# Substitutions in a minibinder against a cyanobacterial polyketide cyclase

The binder covers a largely hydrophobic surface where a leucine-rich helix meets neighboring loops and strands, with polar residues around the rim. The target is a Cyanophyceae protein annotated as polyketide cyclase / dehydrase and lipid transport, and the binder is a helical protein of 94 residues. All structures are models, and every effect on binding is calculated rather than measured.

Target sequence: MLGTFQSSTIRIEVEASSSTLQRCLTEVGLLQQWLWPQQLQGSLPARLELGSTFAVQWGPVSITHQVETLLPKRLRLLMWGGADGYCDWMWGNGWVQLRVEAVSLLPLGLGQLLLLRQLQQFAQSQEQRPS

Starting binder: DEEEDKMAAEALLWNVEQAIKLLKEDDDDDLDDAIEALEKARDKLKKYIDEDGGDLDELFNEVFAILDEEMDIEELFEKIAKAILKKLEKKLAQ

Co-folded model of the target and the binder:
């Protein structure tokens, strides 16, 4: 629609297990803690499911996300609004990857870097906490 | 691999350059700190790309640190998003 097609894949090392990364990416209570300054909008279960829909804010700009694929080590989200396309999370022990392919006026790769660094810091803190 | 790392850095550089361009078009002195932070990040990315690369994770840590130290990261994204809305409003008025 509006903006430029953007395609970017960033993978980073994270000192966390795949099970910790899965929790951080799929449990709504944990998502709300590290996705600052964004607010999750929508009626969501405690853990994301296929079809779960929520909005994430970039200041005054909102991007709606919907879970398209949910596997033990992969989360693919359809996006529309402030960006039109997909973001695709994959992870394993010690690493996480985010791919973004979308049309937007926003510099999506800058947001991508921010999210990955925030997830890294949060996941490492969760790894230090026994259940 | 080194080629994938360089491509990732180039993609981020493009994003930073687009943000700088957008904020400069908005002719608002209140954006000078954001532009300065982004220009420092741009220079770091250019150096990485031009000079042989290196550890990509260290590059991303340094870029994030530059943006976070020069201003509140939340404020930076808010300013970028507001500038985008201004540009969209101008396009719709035409």
């Amino acid at each position: 629609m509006l903006g430029t097609f953007q395609s970017s894949t960033i993978r980073i090392e994270v000192e966390a297990s795949s099970s910790t990364l899965q929790r951080c990416l799929t449990e709504v209570g944990l998502l709300q803690q590290w996705l600052w300054p964004q607010q999750l909008q929508g009626s969501l279960p405690a853990r994301l499911e296929l079809g779960s829909t929520f909005a994430v804010q970039w200041g005054p700009v909102s991007i709606t996300h919907q879970v398209e694929t949910l596997l033990p080590k992969r989360l693919r989200l359809l996006m529309w609004g402030g960006a039109d396309g997909y973001c695709d999370w994959m992870w394993g022990n010690g690493w996480v990857q985010l791919r973004v392919e979308a049309v937007s006026l926003l510099p999506l790769g800058l947001g991508q870097l921010l999210l990955l660094r925030q997830l890294q810091q949060f996941a490492q803190s969760q790894e230090q906490r026994p259940s | 691999d080194e080629e994938e790392d360089k491509m990732a850095a180039e993609a981020l550089l493009w994003n930073v350059e687009q943000a700088i361009k957008l904020l400069k078009e908005d002719d608002d002195d209140d954006l000078d700190d954001a532009i300065e932070a982004l220009e420092k990040a741009r220079d770091k990315l250019k150096k990485y790309i031009d000079e042989d690369g290196g550890d990509l994770d260290e590059l991303f840590n340094e870029v994030f640190a530059i943006l976070d130290e020069e201003m509140d990261i939340e404020e930076l994204f808010e300013k970028i998003a507001k500038a985008i809305l201004k540009k969209l409003e101008k396009k719709l008025a035409q």

Each design applies its substitutions to the current lead, the best binder so far, and is compared with it.

## L12F/V16T/F60L

This design underperforms the starting binder in silico. Originally, binder Leu12 and Phe60 both rest against target Leu113, also reaching Leu110 and Ile10 respectively, while binder Val16 grazes Leu110. The variant has no reliable pose, so the loss cannot be traced to any one substitution.

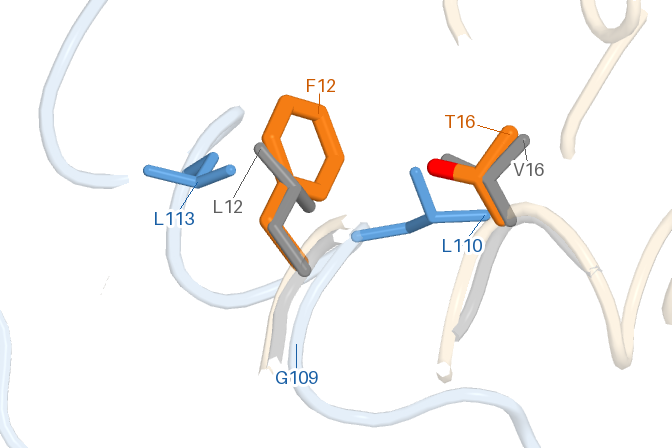
L12F and V16T beside target Gly109, Leu110 and Leu113, with old side chains gray, new ones orange and target residues blue. Only one of the repeated predictions is pictured each time, with dashes for its possible hydrogen bonds; only those that persist from model to model count as bonds in the text.

## E74D/L85V

The pair outperforms the starting binder in silico and becomes the current lead. In the binder's loop, Asp74 keeps target Pro37 but gives up Trp36. In helix 4, Val85 keeps target Pro60 but gives up Val61. Elsewhere, binder Asp57 gains a hydrogen bond to the backbone of target Glu13, though this brings like charges close. Shorter side chains may let the binder seat better.

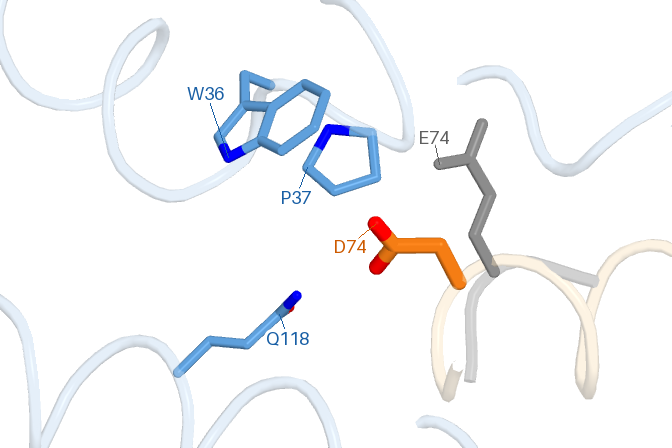
E74D near target Trp36, Pro37 and Gln118.

## L38K/F60A/F64Y

In silico, this design underperforms by a wide margin. Binder Phe60 and Phe64 in helix 3 cover target Ile10, Leu113, Leu114 and Arg117 in the lead, and binder Leu38 brushes Leu110. No dependable pose emerges. Removing a ring while adding a charge and a hydroxyl plausibly suits this oily surface poorly.

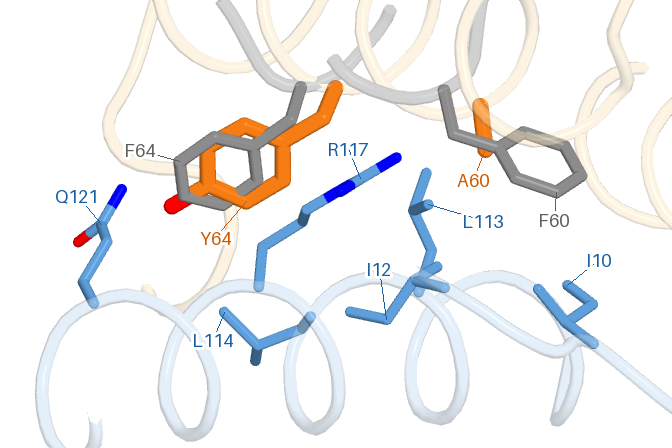
F64Y and F60A by target Ile10, Ile12, Leu113, Leu114, Arg117 and Gln121.

## A19L/F60I

These substitutions heavily underperform the current lead in silico. Binder Ala19 lies at the edge of contact with target Pro107 and Leu110, so leucine may be too large there. Phe60 also loses its ring beside target Ile10 and Leu113. Without a trustworthy pose, the two effects cannot be separated.

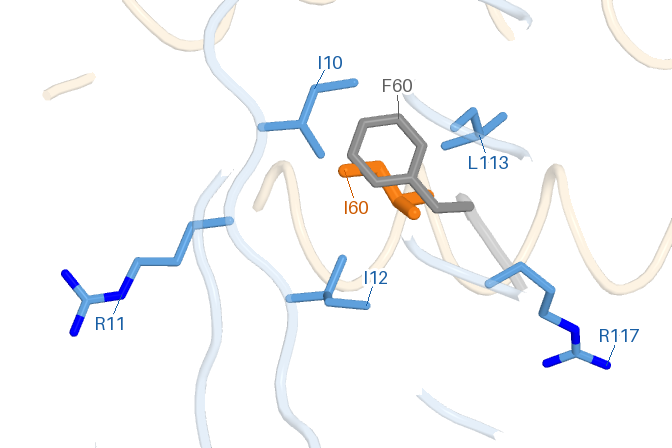
F60I near target Ile10, Arg11, Ile12, Leu113 and Arg117.

## A19G/I80V/I84M

This combination far outperforms the current lead in silico, and all three substitutions are carried forward. Each position keeps its target partners: Gly19 skims Pro107 and Leu110, Val80 meets Pro107, and Met84 meets Leu105 and Leu106.

The changes appear elsewhere. Binder Asn15, Gln18 and Phe60 gain packing against target Leu110, Pro107 and Ile12 respectively, while binder Asp57 and Asn61 lose hydrogen bonds to Glu13 and Arg117. Less bulk around Pro107, together with a flexible methionine, may allow a closer fit, though no single substitution can be credited.

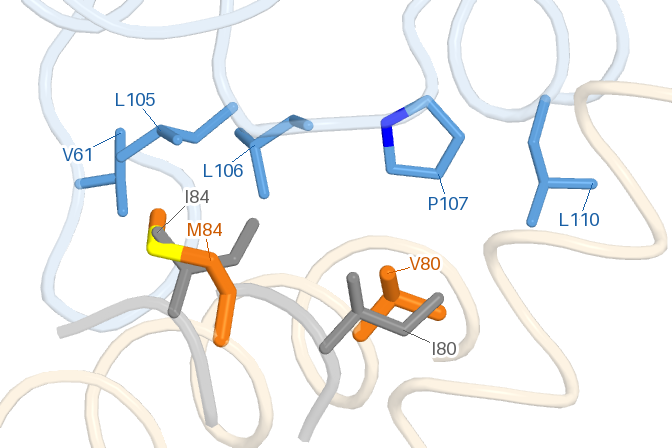
I84M and I80V by target Val61, Leu105, Leu106, Pro107 and Leu110.

## F77I/K82F

The design performs about level with the current lead in silico and is not kept. Binder Phe77 fills a hollow lined by target Trp58, Leu106, Pro107, Leu110 and Gly111. Ile77 retains Trp58 and Leu110 and adds Leu114, while Phe82 meets target Pro60 just as lysine does. Another hydrophobic residue seems tolerable at 77, at least in this pairing.

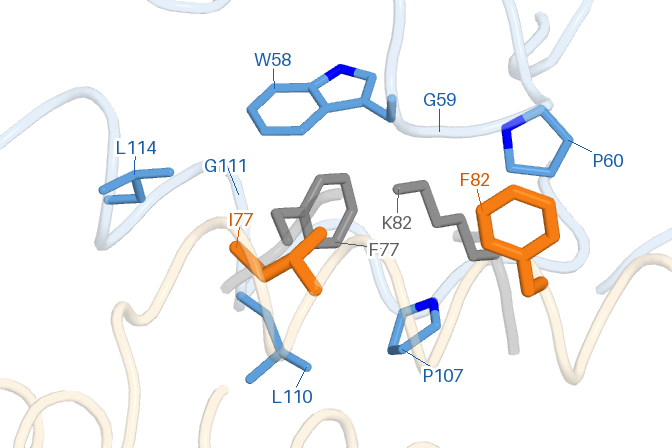
F77I and K82F among target Trp58, Gly59, Pro60, Pro107, Leu110, Gly111 and Leu114.

## N15T/F77H

Here the binder underperforms severely in silico. It adopts a different pose, in which Thr15 lies against target Trp58, without Asn15's hydrogen bonds to the backbone of Leu108 and Gly109. His77 moves out of Phe77's hollow to target Leu110, Leu113, Leu114 and Arg117, bonding to the Leu114 backbone. Losing the amide anchor, making the ring polar, or both could explain the shift.

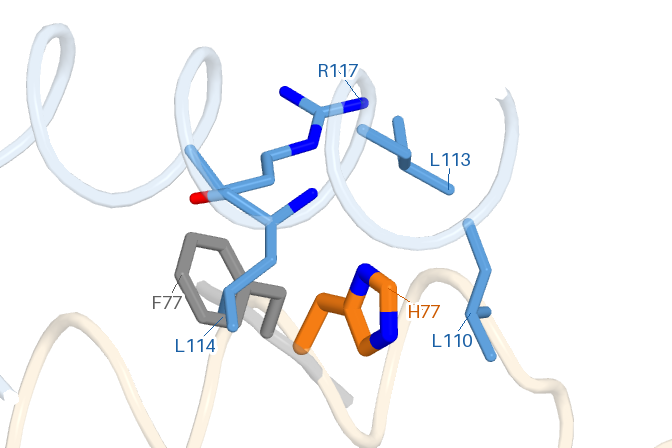
F77H by target Leu110, Leu113, Leu114 and Arg117, with the old binder superimposed on the new pose.

## L67A/F77I

This pair underperforms the current lead sharply in silico. Ile77 has the same partners as in F77I/K82F. Binder Leu67 only brushes target Leu113 and Leu114, and Ala67 makes no lasting contact. Binder Asp68 also loses its salt bridge to target Arg117, and Ile73 its packing there. Since the earlier Ile77 design holds level, suspicion falls on L67A or the combination: Leu67 may brace this part of the binder.

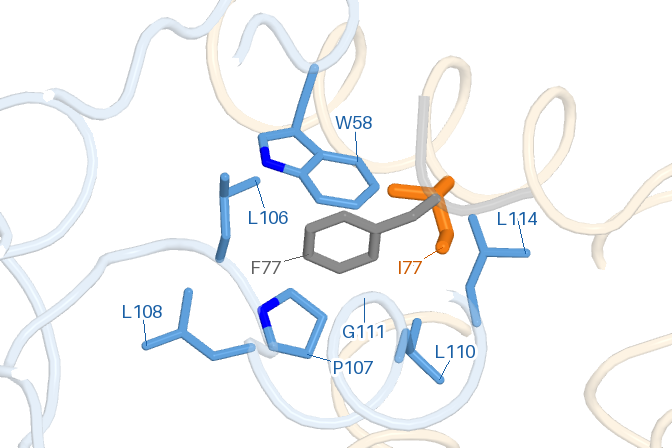
F77I among target Trp58, Leu106, Pro107, Leu108, Leu110, Gly111 and Leu114.

## D74W

Tryptophan underperforms aspartate in silico. Binder Asp74 touches target Pro37 and hydrogen-bonds through its backbone to Gln38. Trp74 spreads over target Leu35, Pro37, Gln38, Trp58 and Gln118, but that bond disappears, as does packing by binder Asn15 on Leu110, Ile73 on Arg117 and Ala81 on Leu106. The large ring may gain its contacts by nudging the rest of the binder away.

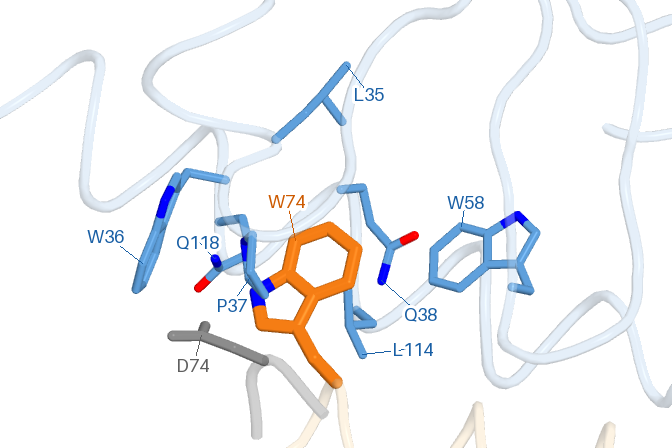
D74W by target Leu35, Trp36, Pro37, Gln38, Trp58, Leu114 and Gln118.

## L22V/F60I/L88Q

No clear difference emerges in silico, and the current lead stands. Binder Val22 loses a marginal contact with target Pro107, and Gln88 meets Leu105 as leucine does. Ile60 only skims target Ile10, Ile12 and Leu113, where phenylalanine packs fully. The ring is therefore dispensable in this background, which hints that leucine at 19 contributes to the poor showing of A19L/F60I.

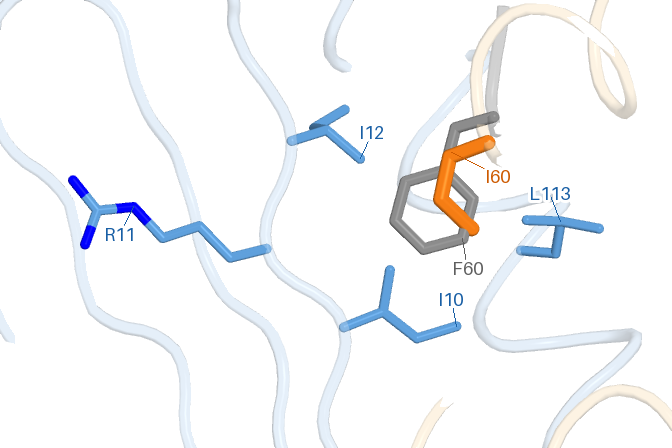
F60I beside target Ile10, Arg11, Ile12 and Leu113.

## I73M

Methionine matches the current lead in silico and is not adopted. Both side chains extend from the binder's loop to target Leu114 and Arg117, although binder Phe60 loses Leu113 in the variant. Either hydrophobic shape appears to serve.

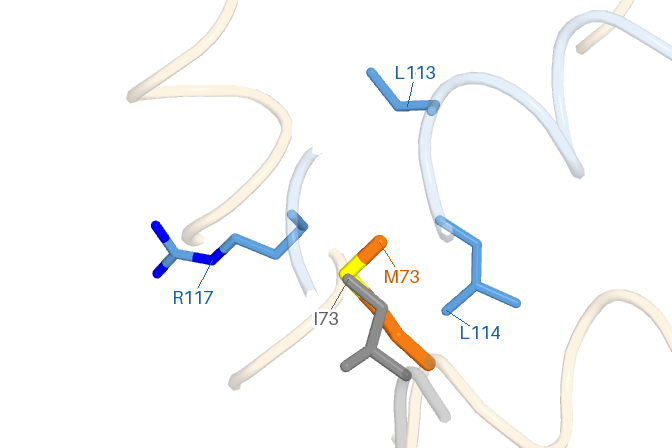
I73M near target Leu113, Leu114 and Arg117.

## F64V/A81I

The in silico result is roughly a tie, leaving the lead unchanged. Binder Val64 keeps target Arg117 but loses Ile12 and Leu113. Ile81 keeps target Trp58 and Leu106 but loses Val61. New contacts from binder Ala11 and Trp14 to target Ser8 and Thr4 may offset these losses.

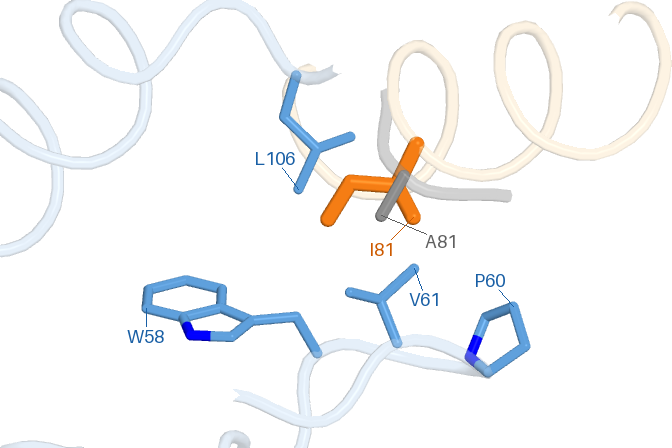
A81I by target Trp58, Pro60, Val61 and Leu106.

## D57H/V80Y

The variant greatly underperforms in silico. Binder His57 still touches target Glu13 and removes the like-charge pairing. Tyr80 replaces valine's packing on target Pro107 with a hydrogen bond to its backbone and reaches Leu110 and Leu114. Meanwhile, binder Asn15 loses its bond to Leu108, and Trp14 leaves Gln6. Tyrosine's bulk probably displaces the binder, though a role for histidine cannot be excluded.

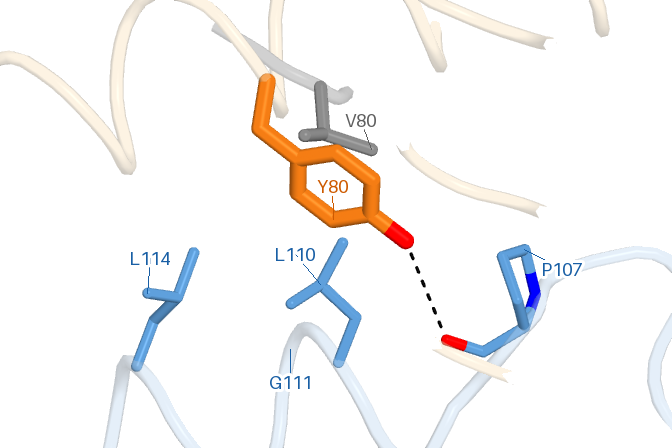
V80Y by target Pro107, Leu110, Gly111 and Leu114, with the old binder superimposed on the new pose.

## V85L

Restoring leucine underperforms the current lead in silico. Both residues touch target Pro60, but with leucine, binder Asn15 loses Leu110 and Phe60 loses Ile12 and Leu113. The longer side chain may tilt the binder, which suggests that valine contributes to the gain from E74D/L85V.

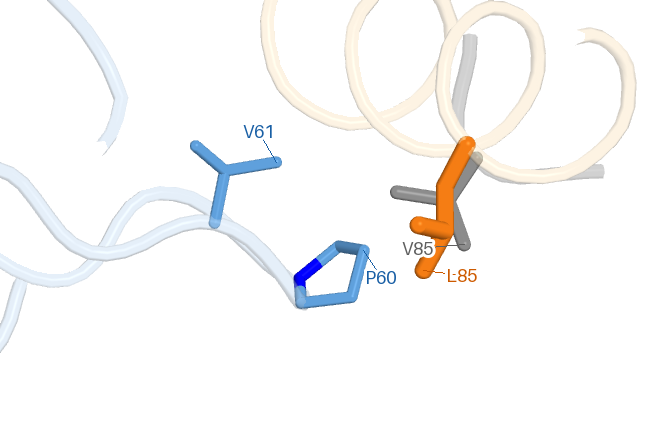
V85L beside target Pro60 and Val61.

## E78A

Alanine outperforms glutamate in silico, giving a new current lead. In helix 4, binder Glu78 lies against target Gly59, whereas Ala78 packs against Trp58. A methyl group likely suits the indole's surroundings better than an unpaired carboxylate, and alanine also favors helices.

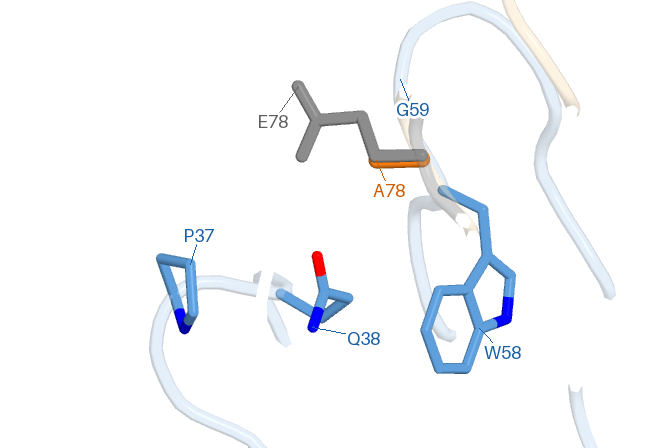
E78A near target Pro37, Gln38, Trp58 and Gly59.

## D74F

In silico, phenylalanine underperforms the current lead, so aspartate stays. Binder Phe74 touches target Leu35, Trp36, Pro37, Trp58, Leu115 and Gln118, but loses Asp74's backbone hydrogen bond to Gln38. As with tryptophan, broader packing does not appear to repay that loss.

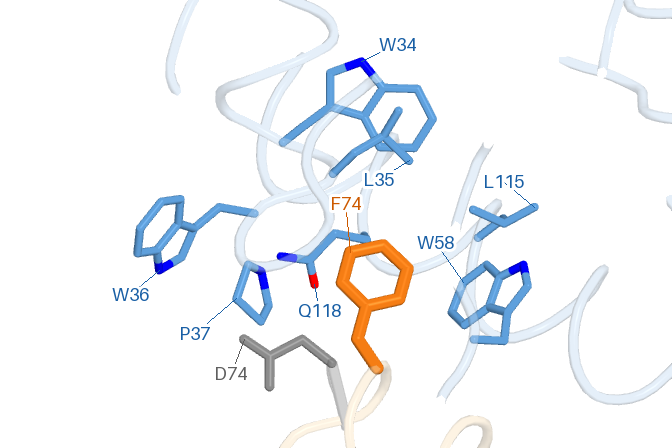
D74F among target Trp34, Leu35, Trp36, Pro37, Trp58, Leu115 and Gln118.

## A19G/E74D/E78A/I80V/I84M/L85V

The best design carries these six substitutions. It far outperforms the starting binder in silico, and its interface is predicted with confidence.

Final binder: DEEEDKMAAEALLWNVEQGIKLLKEDDDDDLDDAIEALEKARDKLKKYIDEDGGDLDELFNEVFAILDEEMDIDELFAKVAKAMVKKLEKKLAQ

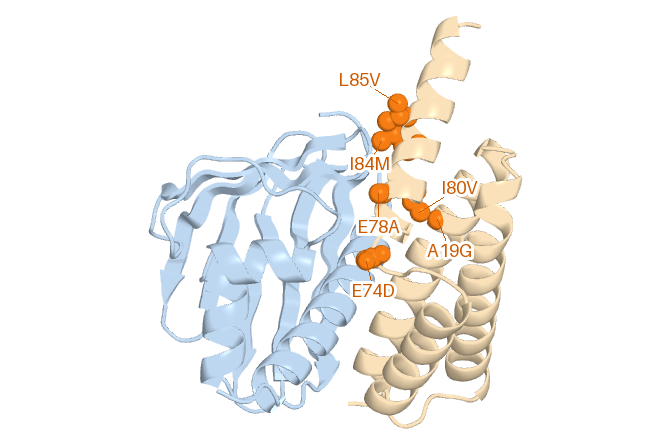
The final complex, with the target pale blue, the binder pale orange and side chains that differ from the start as orange spheres.

## What the predictions favor

The predictions favor close hydrophobic packing around the target's Trp58 and its Leu105–Leu114 stretch. Binder Phe77 fills the central hollow, with Met84 covering Leu105 and Leu106. Small residues fit around them: Gly19 and Val80 by Pro107, Ala78 by Trp58 and Val85 by Pro60. Binder positions 60, 64 and 73 line the other side of the target helix and accept alternative hydrophobic residues in some combinations.

The polar anchors worth keeping are binder Asn15 against the target's Leu108–Gly109 backbone, Asp68 against Arg117 and Gln121, and Asp74 with its backbone bond to Gln38.

Single substitutions argue against aromatic rings at binder position 74, leucine at 85 and glutamate at 78. Combined substitutions warn, less directly, against bulk at 19 or 80, trimming Leu67, and replacing Asn15 while making 77 polar. On this surface, a side chain that touches more of the target often lowers predicted binding when existing contacts are lost along the way.